Side-chain replacements in a nanobody against a WYL domain-containing protein

The target is a WYL domain-containing protein from Planctomycetia.

Target sequence: MRQLIQRAIRQSDDLVLVFDYQDSKGAVTRRVVSAVRFLAADRFLALCLSREEPRQFYLARCQNMRLDWANNFVMPVPMAG

Starting nanobody, numbered sequentially along the chain: QVQLQESGGGLVQAGGSLRLSCAASGRTFSINLMGWYRQAPGKEREFVATIARVGLTAEADSVKGRFTISRDNAKNTVYLQMNSLKPEDTAVYYCAAIPRGTSPSDVNMRDAYDYWGQGTQVTVSS

Predicted starting complex, target first:
Amino acid sequence: MRQLIQRAIRQSDDLVLVFDYQDSKGAVTRRVVSAVRFLAADRFLALCLSREEPRQFYLARCQNMRLDWANNFVMPVPMAG
Amino acid sequence: QVQLQESGGGLVQAGGSLRLSCAASGRTFSINLMGWYRQAPGKEREFVATIARVGLTAEADSVKGRFTISRDNAKNTVYLQMNSLKPEDTAVYYCAAIPRGTSPSDVNMRDAYDYWGQGTQVTVSS
């Protein structure tokens, strides 16, 4: 997990993180984020696709994390294939 | 070692438009996130808009549909297009930037913004 976040930060021109996140109330939601930086060993700052103010994410609350190309999520119109 | 310089503030009538600019200089390759915050007299500083390097943007609910953030990578400049301005938009607008950071550090979220501009005044008259 930590290595995925580090790579997303280093390649923030091209990559996003996709993961399931459990909030403090126990609800689990899918997150697509542009990773910004670590805030501590156990949490990182990111901008979520939900277009809210940048927020912290605790590593321990993330599940099923993977990298993906940012272009799959921020393009205005899907390309015909 | 990044310096941020805002410009484009001023006095405008309600319903009018302004475009703020924030030019970054120095070690700009290290910047990940850039954005705008504002502070009205007697109020806490509040989030306005932000843009990531991948072009993902966010705007505060109070400005959605009226303000648009954009980025010119060739000029290391971020813009805030403010349309349909209201008197409650009156504030000092600050440009802020967050560097990339793969090493852990113990910081508050507000302290994660390592770089701030001096601010530019926007005044919206009735």

Every structure and binding effect described here is computed rather than measured.

The first candidate carries Gly101Phe/Asp106Leu in CDR3, and prediction places it below the starting design, which remains the baseline. Binder Gly101 and Asp106 form backbone-to-backbone hydrogen bonds with target Phe38 and Leu39, respectively. Such bonds depend on the loop's shape, which the new hydrophobic side chains may disturb, but the candidate has no reliable pose to confirm this.

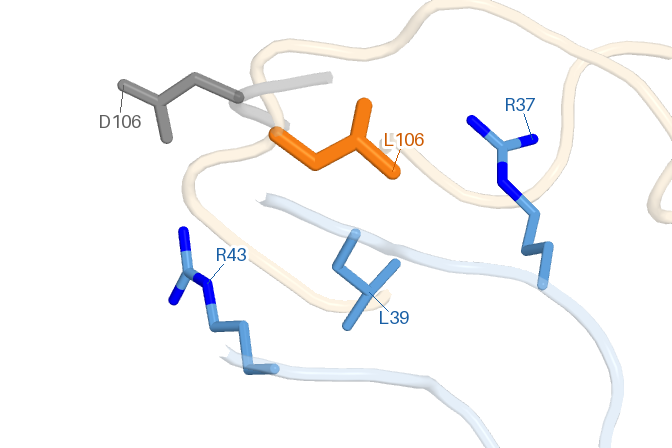
Asp106Leu near target Arg37, Leu39 and Arg43, with the old side chain gray, the new one orange and target residues blue. Each close-up shows one of several predicted models, with close polar atoms joined by dashes; the discussion ignores those that don't recur across predictions.

Modeling suggests that, with Arg100Ala/Gly101Asn in CDR3, the binder gains affinity. Alanine gives up Arg100's salt bridge to target Asp13 and its hydrogen bond to the backbone of target Arg10. Binder Asn101 keeps the backbone bond to target Phe38 and adds packing against target Arg37. Elsewhere, binder Asn32 trades a bond to the target backbone at Ala35 for one at Ile9, and binder Arg53 reaches target Ser12. The gains appear to outweigh the losses, and both replacements enter the baseline.

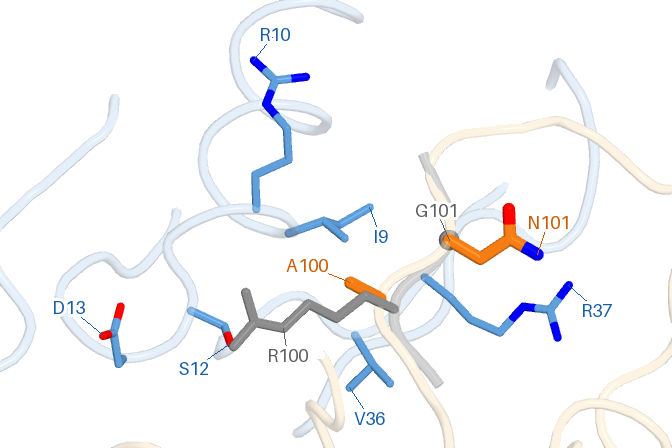
Arg100Ala/Gly101Asn with target Ile9, Arg10, Ser12, Asp13, Val36 and Arg37.

For the binder carrying Leu33Val in CDR1, predicted association is strongly disfavored relative to the baseline. Leu33 rests against target Val36 and Pro54, and the candidate cannot be placed with confidence. Valine is also hydrophobic, but it is shorter and branches closer to the backbone, so it probably cannot fill the same space. Leucine stays.

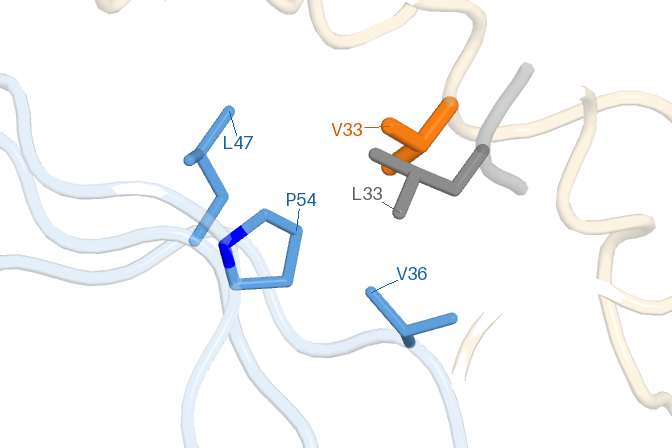
Leu33Val beside target Val36, Leu47 and Pro54.

The short version for Asn101Gln/Asn108Trp/Met109Tyr in CDR3: much worse predicted binding. In the baseline, Asn101 lies against target Arg37, Asn108 only grazes the target, and Met109 fits among target Leu39, Leu45, Arg55 and Gln56. A rigid ring may suit that site less well than flexible methionine, but with three enlarged side chains and no dependable pose, the cause remains open. None is kept.

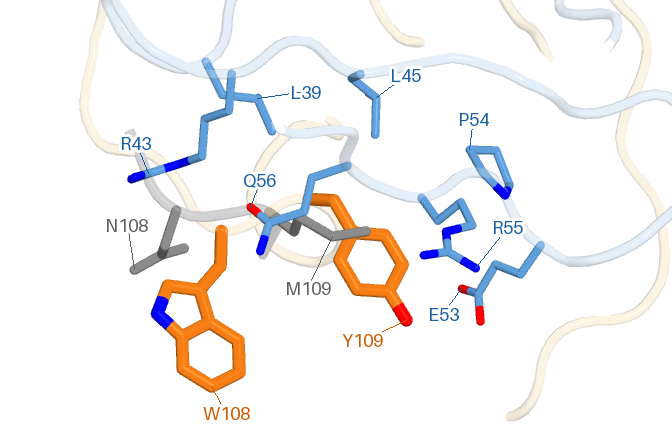
Met109Tyr and Asn108Trp with target Leu39, Arg43, Leu45, Arg55 and Gln56.

Computed comparison places Pro99Arg, in CDR3, above the baseline. Both proline and arginine make only glancing contact with target Val36 and Arg37, so the contacts do not explain the gain. One possibility is that removing proline's backbone constraint lets the loop settle more comfortably. Arg99 is carried forward.

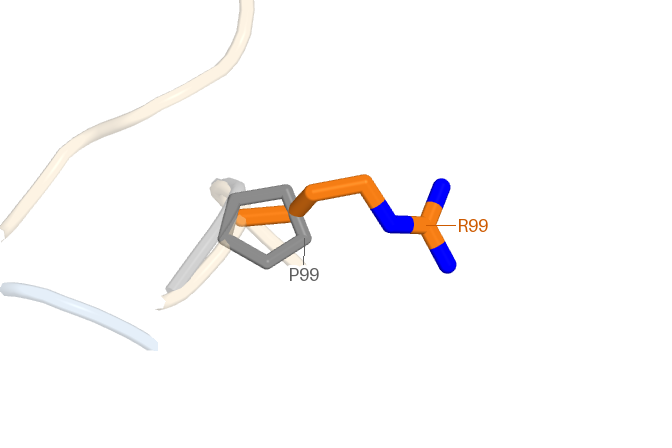
Pro99Arg, with no target residue near enough to be drawn.

Modeling suggests that, with Arg53Ile/Leu56Arg/Asn101Glu, the binder loses much of its affinity. In CDR2, isoleucine cannot reproduce Arg53's salt bridge to target Asp13, and arginine puts a charge where Leu56 meets the hydrophobic target residues Leu47 and Leu49. In CDR3, glutamate alters the side chain lying against target Arg37. Any of these could contribute, and no trustworthy pose emerges. The baseline stands.

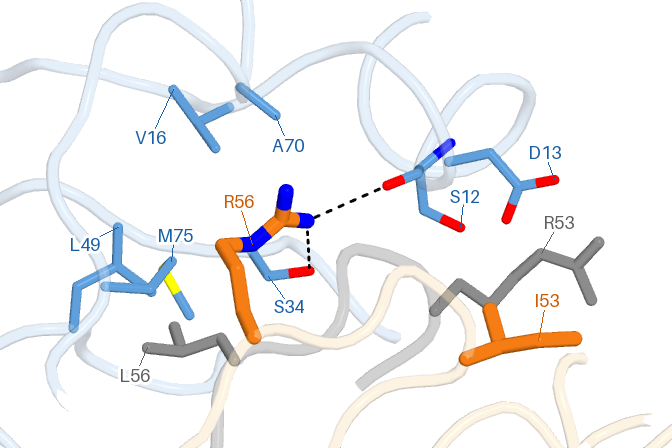
Leu56Arg and Arg53Ile with target Ser12, Asp13, Val16, Leu49 and Met75.

For the binder carrying Thr50Val/Val54Pro/Thr102Asp, predicted association is favored over the baseline. In CDR2, Val50 keeps threonine's packing against target Leu47 and Pro54 without a polar hydroxyl, while the binder's new Pro54 touches target Ser34 instead of Asp13 and Ala70. In CDR3, Asp102 still contacts Gln6 and Ile9 on a target helix, and adds a backbone hydrogen bond to Gln6 and a salt bridge to Arg10. That charge pairing plausibly helps, though its share is not isolated. All three join the baseline.

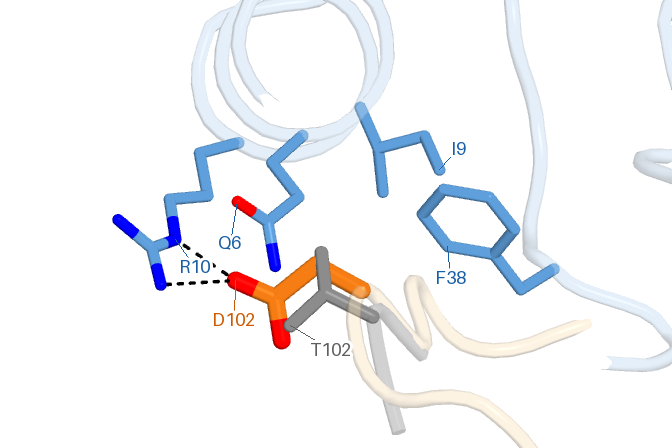
Thr102Asp beside target Gln6, Ile9, Arg10 and Phe38.

The short version for Ser105Met in CDR3: likely no change in predicted binding. Methionine loses serine's hydrogen bonds to target Arg37 and the Leu39 backbone, but preserves the main-chain bond to target Ala40. Binder Asp102 also gains contact with target Phe38. The backbone seems to matter more here than the hydroxyl, and the baseline keeps Ser105.

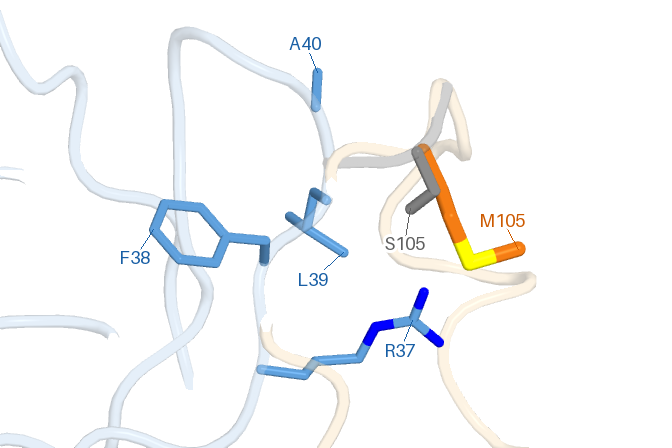
Ser105Met alongside target Arg37, Phe38, Leu39 and Ala40.

Prediction places Arg53Glu, in CDR2, far below the baseline. Glutamate still lies against target Ser12 and Asp13, but the salt bridge to Asp13 becomes a close approach of two negative charges. Binder Lys75 pairs with that aspartate instead, apparently without making up the loss. This single replacement suggests that charge matters more than contact alone here, and Arg53 stays.

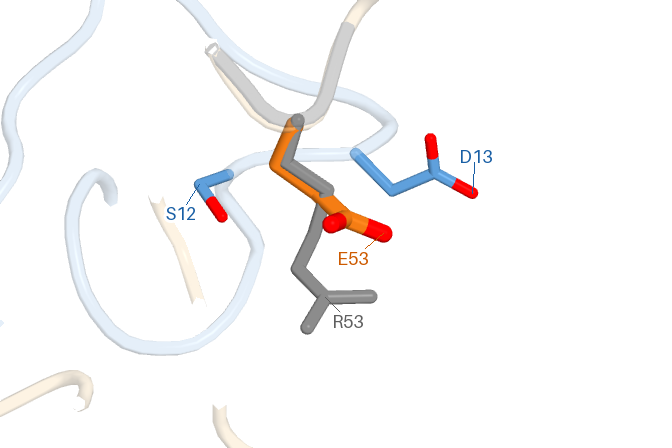
Arg53Glu next to target Ser12 and Asp13.

Modeling suggests that, with Ala100Phe/Ala112Asp in CDR3, affinity falls sharply. In the baseline, Ala100 just brushes target Ile9 and Val36, while the Ala112 backbone bonds to target Arg37. The candidate has no convincing pose. An aromatic ring might crowd the loop, or the new charge might distort it, but the two effects cannot be separated. Both alanines remain.

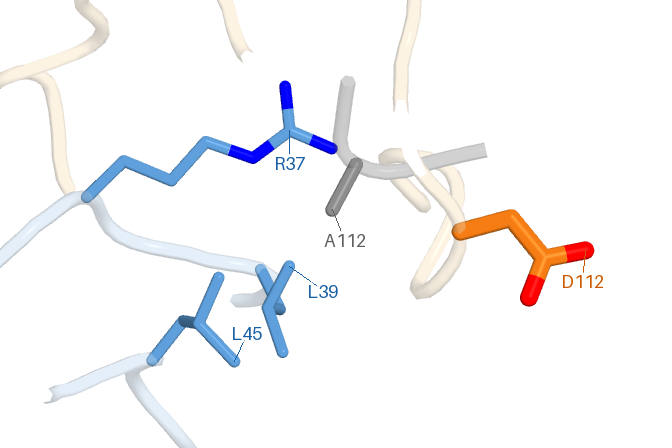
Ala112Asp with target Arg37, Leu39 and Leu45.

For the binder carrying Asn101Ser/Asp102Thr/Asn108Ser in CDR3, predicted association is on par with the baseline. Ser101 preserves the contacts with target Arg37 and Phe38, and Ser108 remains peripheral. Thr102 holds on to target Gln6 and Ile9 but lacks the Arg10 salt bridge, and binder Ser105 loses its bond to target Arg37. The salt bridge thus looks dispensable, at least in this combination. The baseline is unchanged.

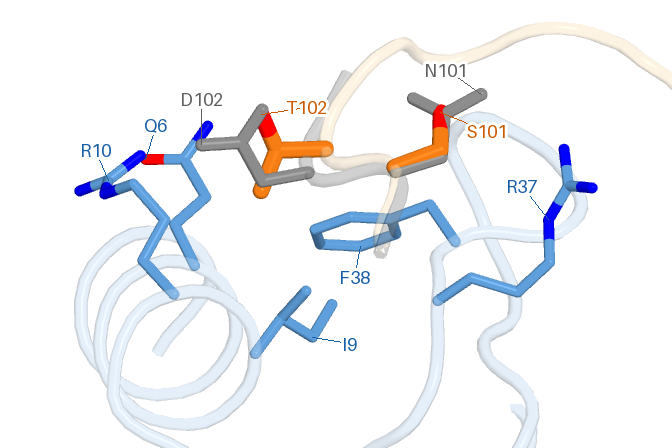
Asp102Thr and Asn101Ser with target Gln6, Ile9, Arg10, Arg37 and Phe38.

The short version for Asp111Glu in CDR3: no change in binding is expected. Either acid only skims target Arg37, and packing against target Leu39 passes from binder Met109 to Val107. A slightly longer side chain of the same charge seems acceptable, but the baseline retains Asp111.

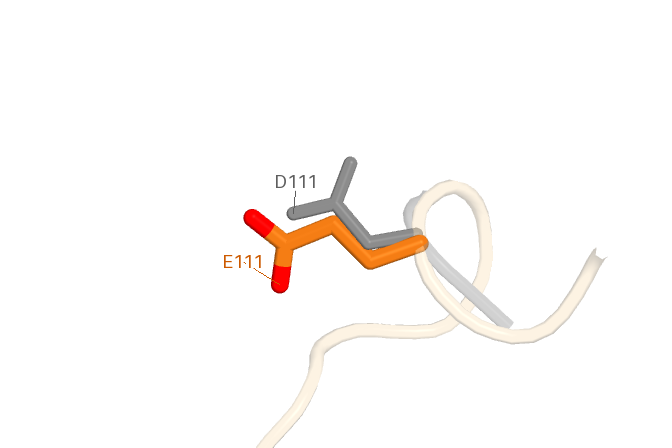
Asp111Glu, with no target residue close enough to appear.

Computed comparison puts Val107Trp/Asn108Val, in CDR3, below the baseline. The Val107 backbone bonds to target Leu39 and Arg43, whereas tryptophan makes neither bond and hardly reaches the surface. Val108 gains contact with target Ala40, but binder Met109 leaves target Leu45 and Arg55, and binder Ser105 loses its bond to target Arg37. The pair appears to unseat this stretch of the loop and is dropped.

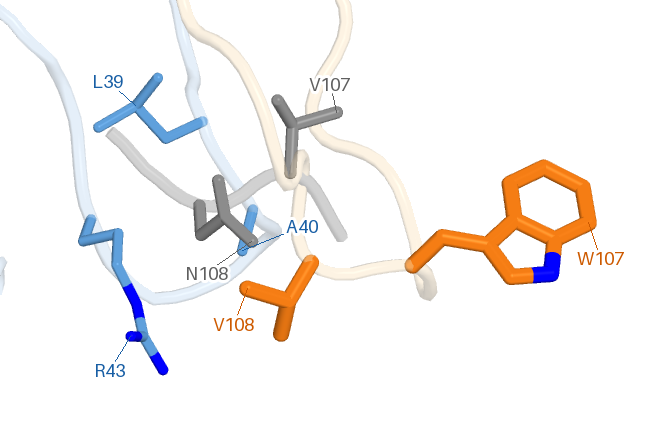
Val107Trp/Asn108Val near target Leu39, Ala40 and Arg43, with the old binder laid onto the new pose.

Modeling suggests that, with Leu33Glu/Arg99Pro/Ser105Met, the binder suffers a large loss of affinity. No reliable pose is available, but earlier candidates help: Ser105Met alone is about neutral, and Arg99Pro undoes a favorable replacement. Leu33Glu brings a charge to the hydrophobic patch at target Val36 and Pro54, making it a likely, though unproven, contributor. The baseline holds.

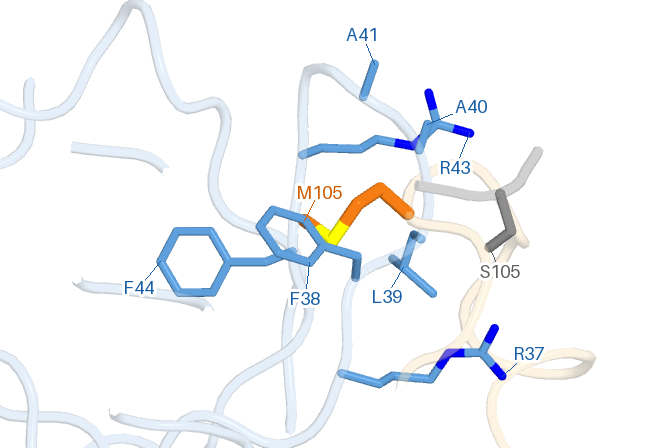
Ser105Met near target Arg37, Phe38, Leu39 and Ala40, with the variant laid onto the earlier design's pose.

For the binder carrying Thr57Ala in CDR2, computed association is level with the baseline. Alanine cannot make threonine's hydrogen bond to target Arg51, and binder Val107 also loses its bond to target Arg43. Such bonds may be worth little when water can satisfy the same groups. With nothing gained, Thr57 stays.

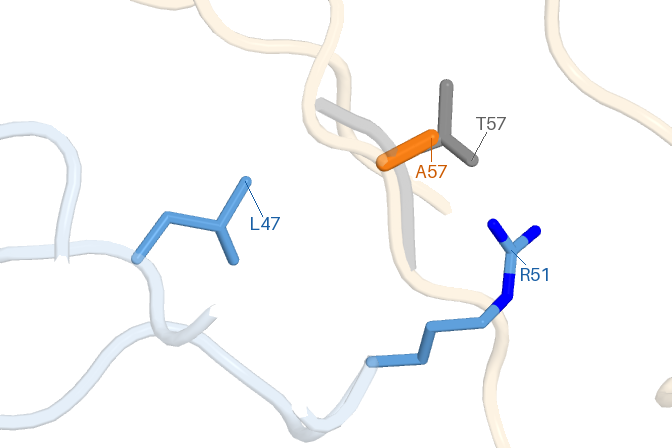
Thr57Ala beside target Leu47 and Arg51.

The short version for Asp111Ala in CDR3: much weaker binding is predicted. Aspartate scarcely contacts target Arg37, and alanine actually adds packing against target Leu39, so the local contacts do not explain the loss. Farther away, binder Asn32, Phe47 and Thr57 lose contacts with target Ile9, Pro54 and Arg51, respectively. Since glutamate is tolerated here, a negative charge may help hold the loop in position. Asp111 is retained.

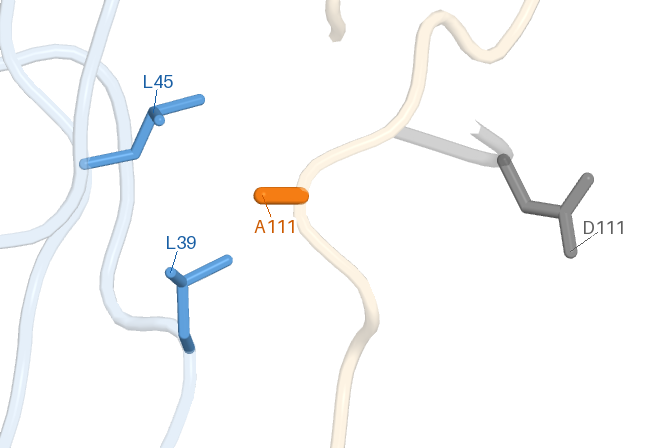
Asp111Ala near target Leu39 and Leu45, with the old binder laid onto the new pose.

Prediction ranks Leu56Tyr/Glu59Trp/Ala112Glu far below the baseline. In CDR2, Tyr56 exchanges target Leu47 and Val74 for Val16 and Met75 and bonds to the target backbone at Ala70 and Phe73, while Trp59 leans on target Arg51. In CDR3, however, Glu112 loses alanine's backbone bond to target Arg37, and Ser105 loses its bond to the same residue. New contacts apparently need not repay the disruption of existing ones. All three replacements are set aside.

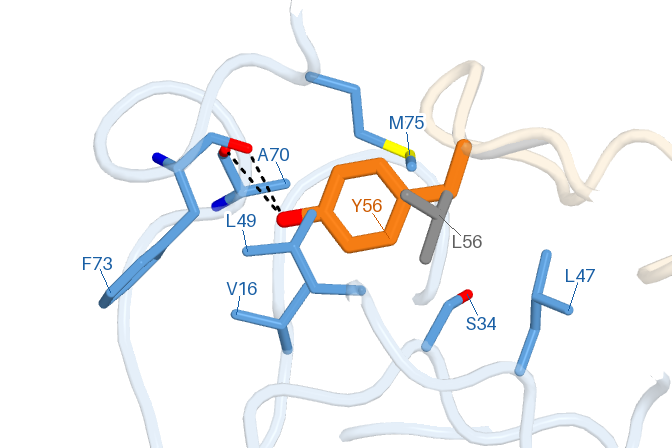
Leu56Tyr among target Val16, Leu47, Leu49, Ala70, Phe73 and Met75.

Modeling suggests that, with Leu33Trp/Asn101Asp, the binder's affinity drops steeply. In CDR1, Trp33 keeps leucine's partners and adds target Leu45, Ala46 and Leu47, but its neighbor Asn32 loses hydrogen bonds to the target backbone at Ile9 and Val36. In CDR3, Asp101 loses the backbone bond to target Phe38. The large ring may wedge the surfaces apart, although the aspartate could also be responsible. Neither is kept.

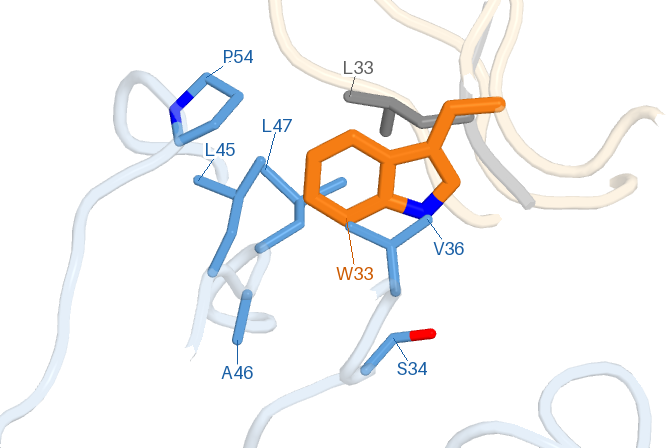
Leu33Trp with target Ser34, Val36, Leu45, Ala46, Leu47 and Pro54.

The best design overall carries Thr50Val/Val54Pro/Pro99Arg/Arg100Ala/Gly101Asn/Thr102Asp. It is predicted to bind far better than the starting nanobody, and its interface is modeled with confidence.

Final sequence: QVQLQESGGGLVQAGGSLRLSCAASGRTFSINLMGWYRQAPGKEREFVAVIARPGLTAEADSVKGRFTISRDNAKNTVYLQMNSLKPEDTAVYYCAAIRANDSPSDVNMRDAYDYWGQGTQVTVSS

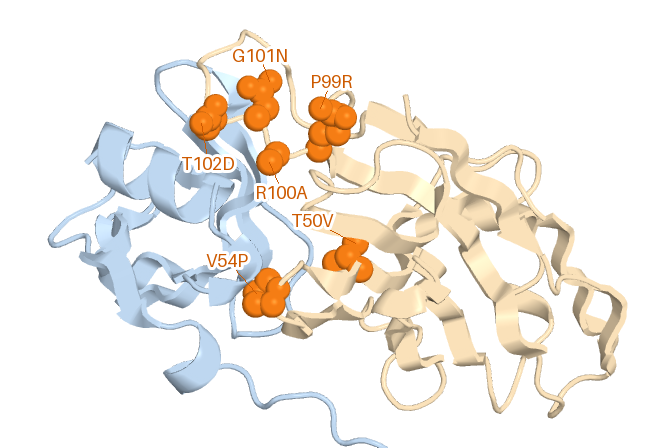
The whole final complex, with the target pale blue, the binder pale orange and side chains that differ from the start as orange spheres.

Against this target, the predictions favor a CDR3 whose backbone pairs with target Phe38, Leu39 and Ala40 through binder positions 101 and 105 to 107. Modest side chains suit much of this loop: asparagine or serine at 101, aspartate or threonine at 102, valine at 107 and alanine at 112, with flexible Met109 packing nearby. Arginine is preferred to proline at 99, and an acid to alanine at 111, although the preferred residues make little direct contact.

Outside CDR3, the predictions favor a positive charge at binder position 53, facing target Asp13, and medium-sized hydrophobic side chains at 33, 50 and 56, covering target Val36, Leu47, Leu49 and Pro54. The side-chain hydrogen bonds of binder Thr57 and Ser105 appear optional. The clearest things to avoid are shortening binder Leu33, reversing the charge at 53 and removing the acid at 111. Added aromatic bulk also deserves caution, since every candidate that introduces it ranks lower, though always in company with other replacements.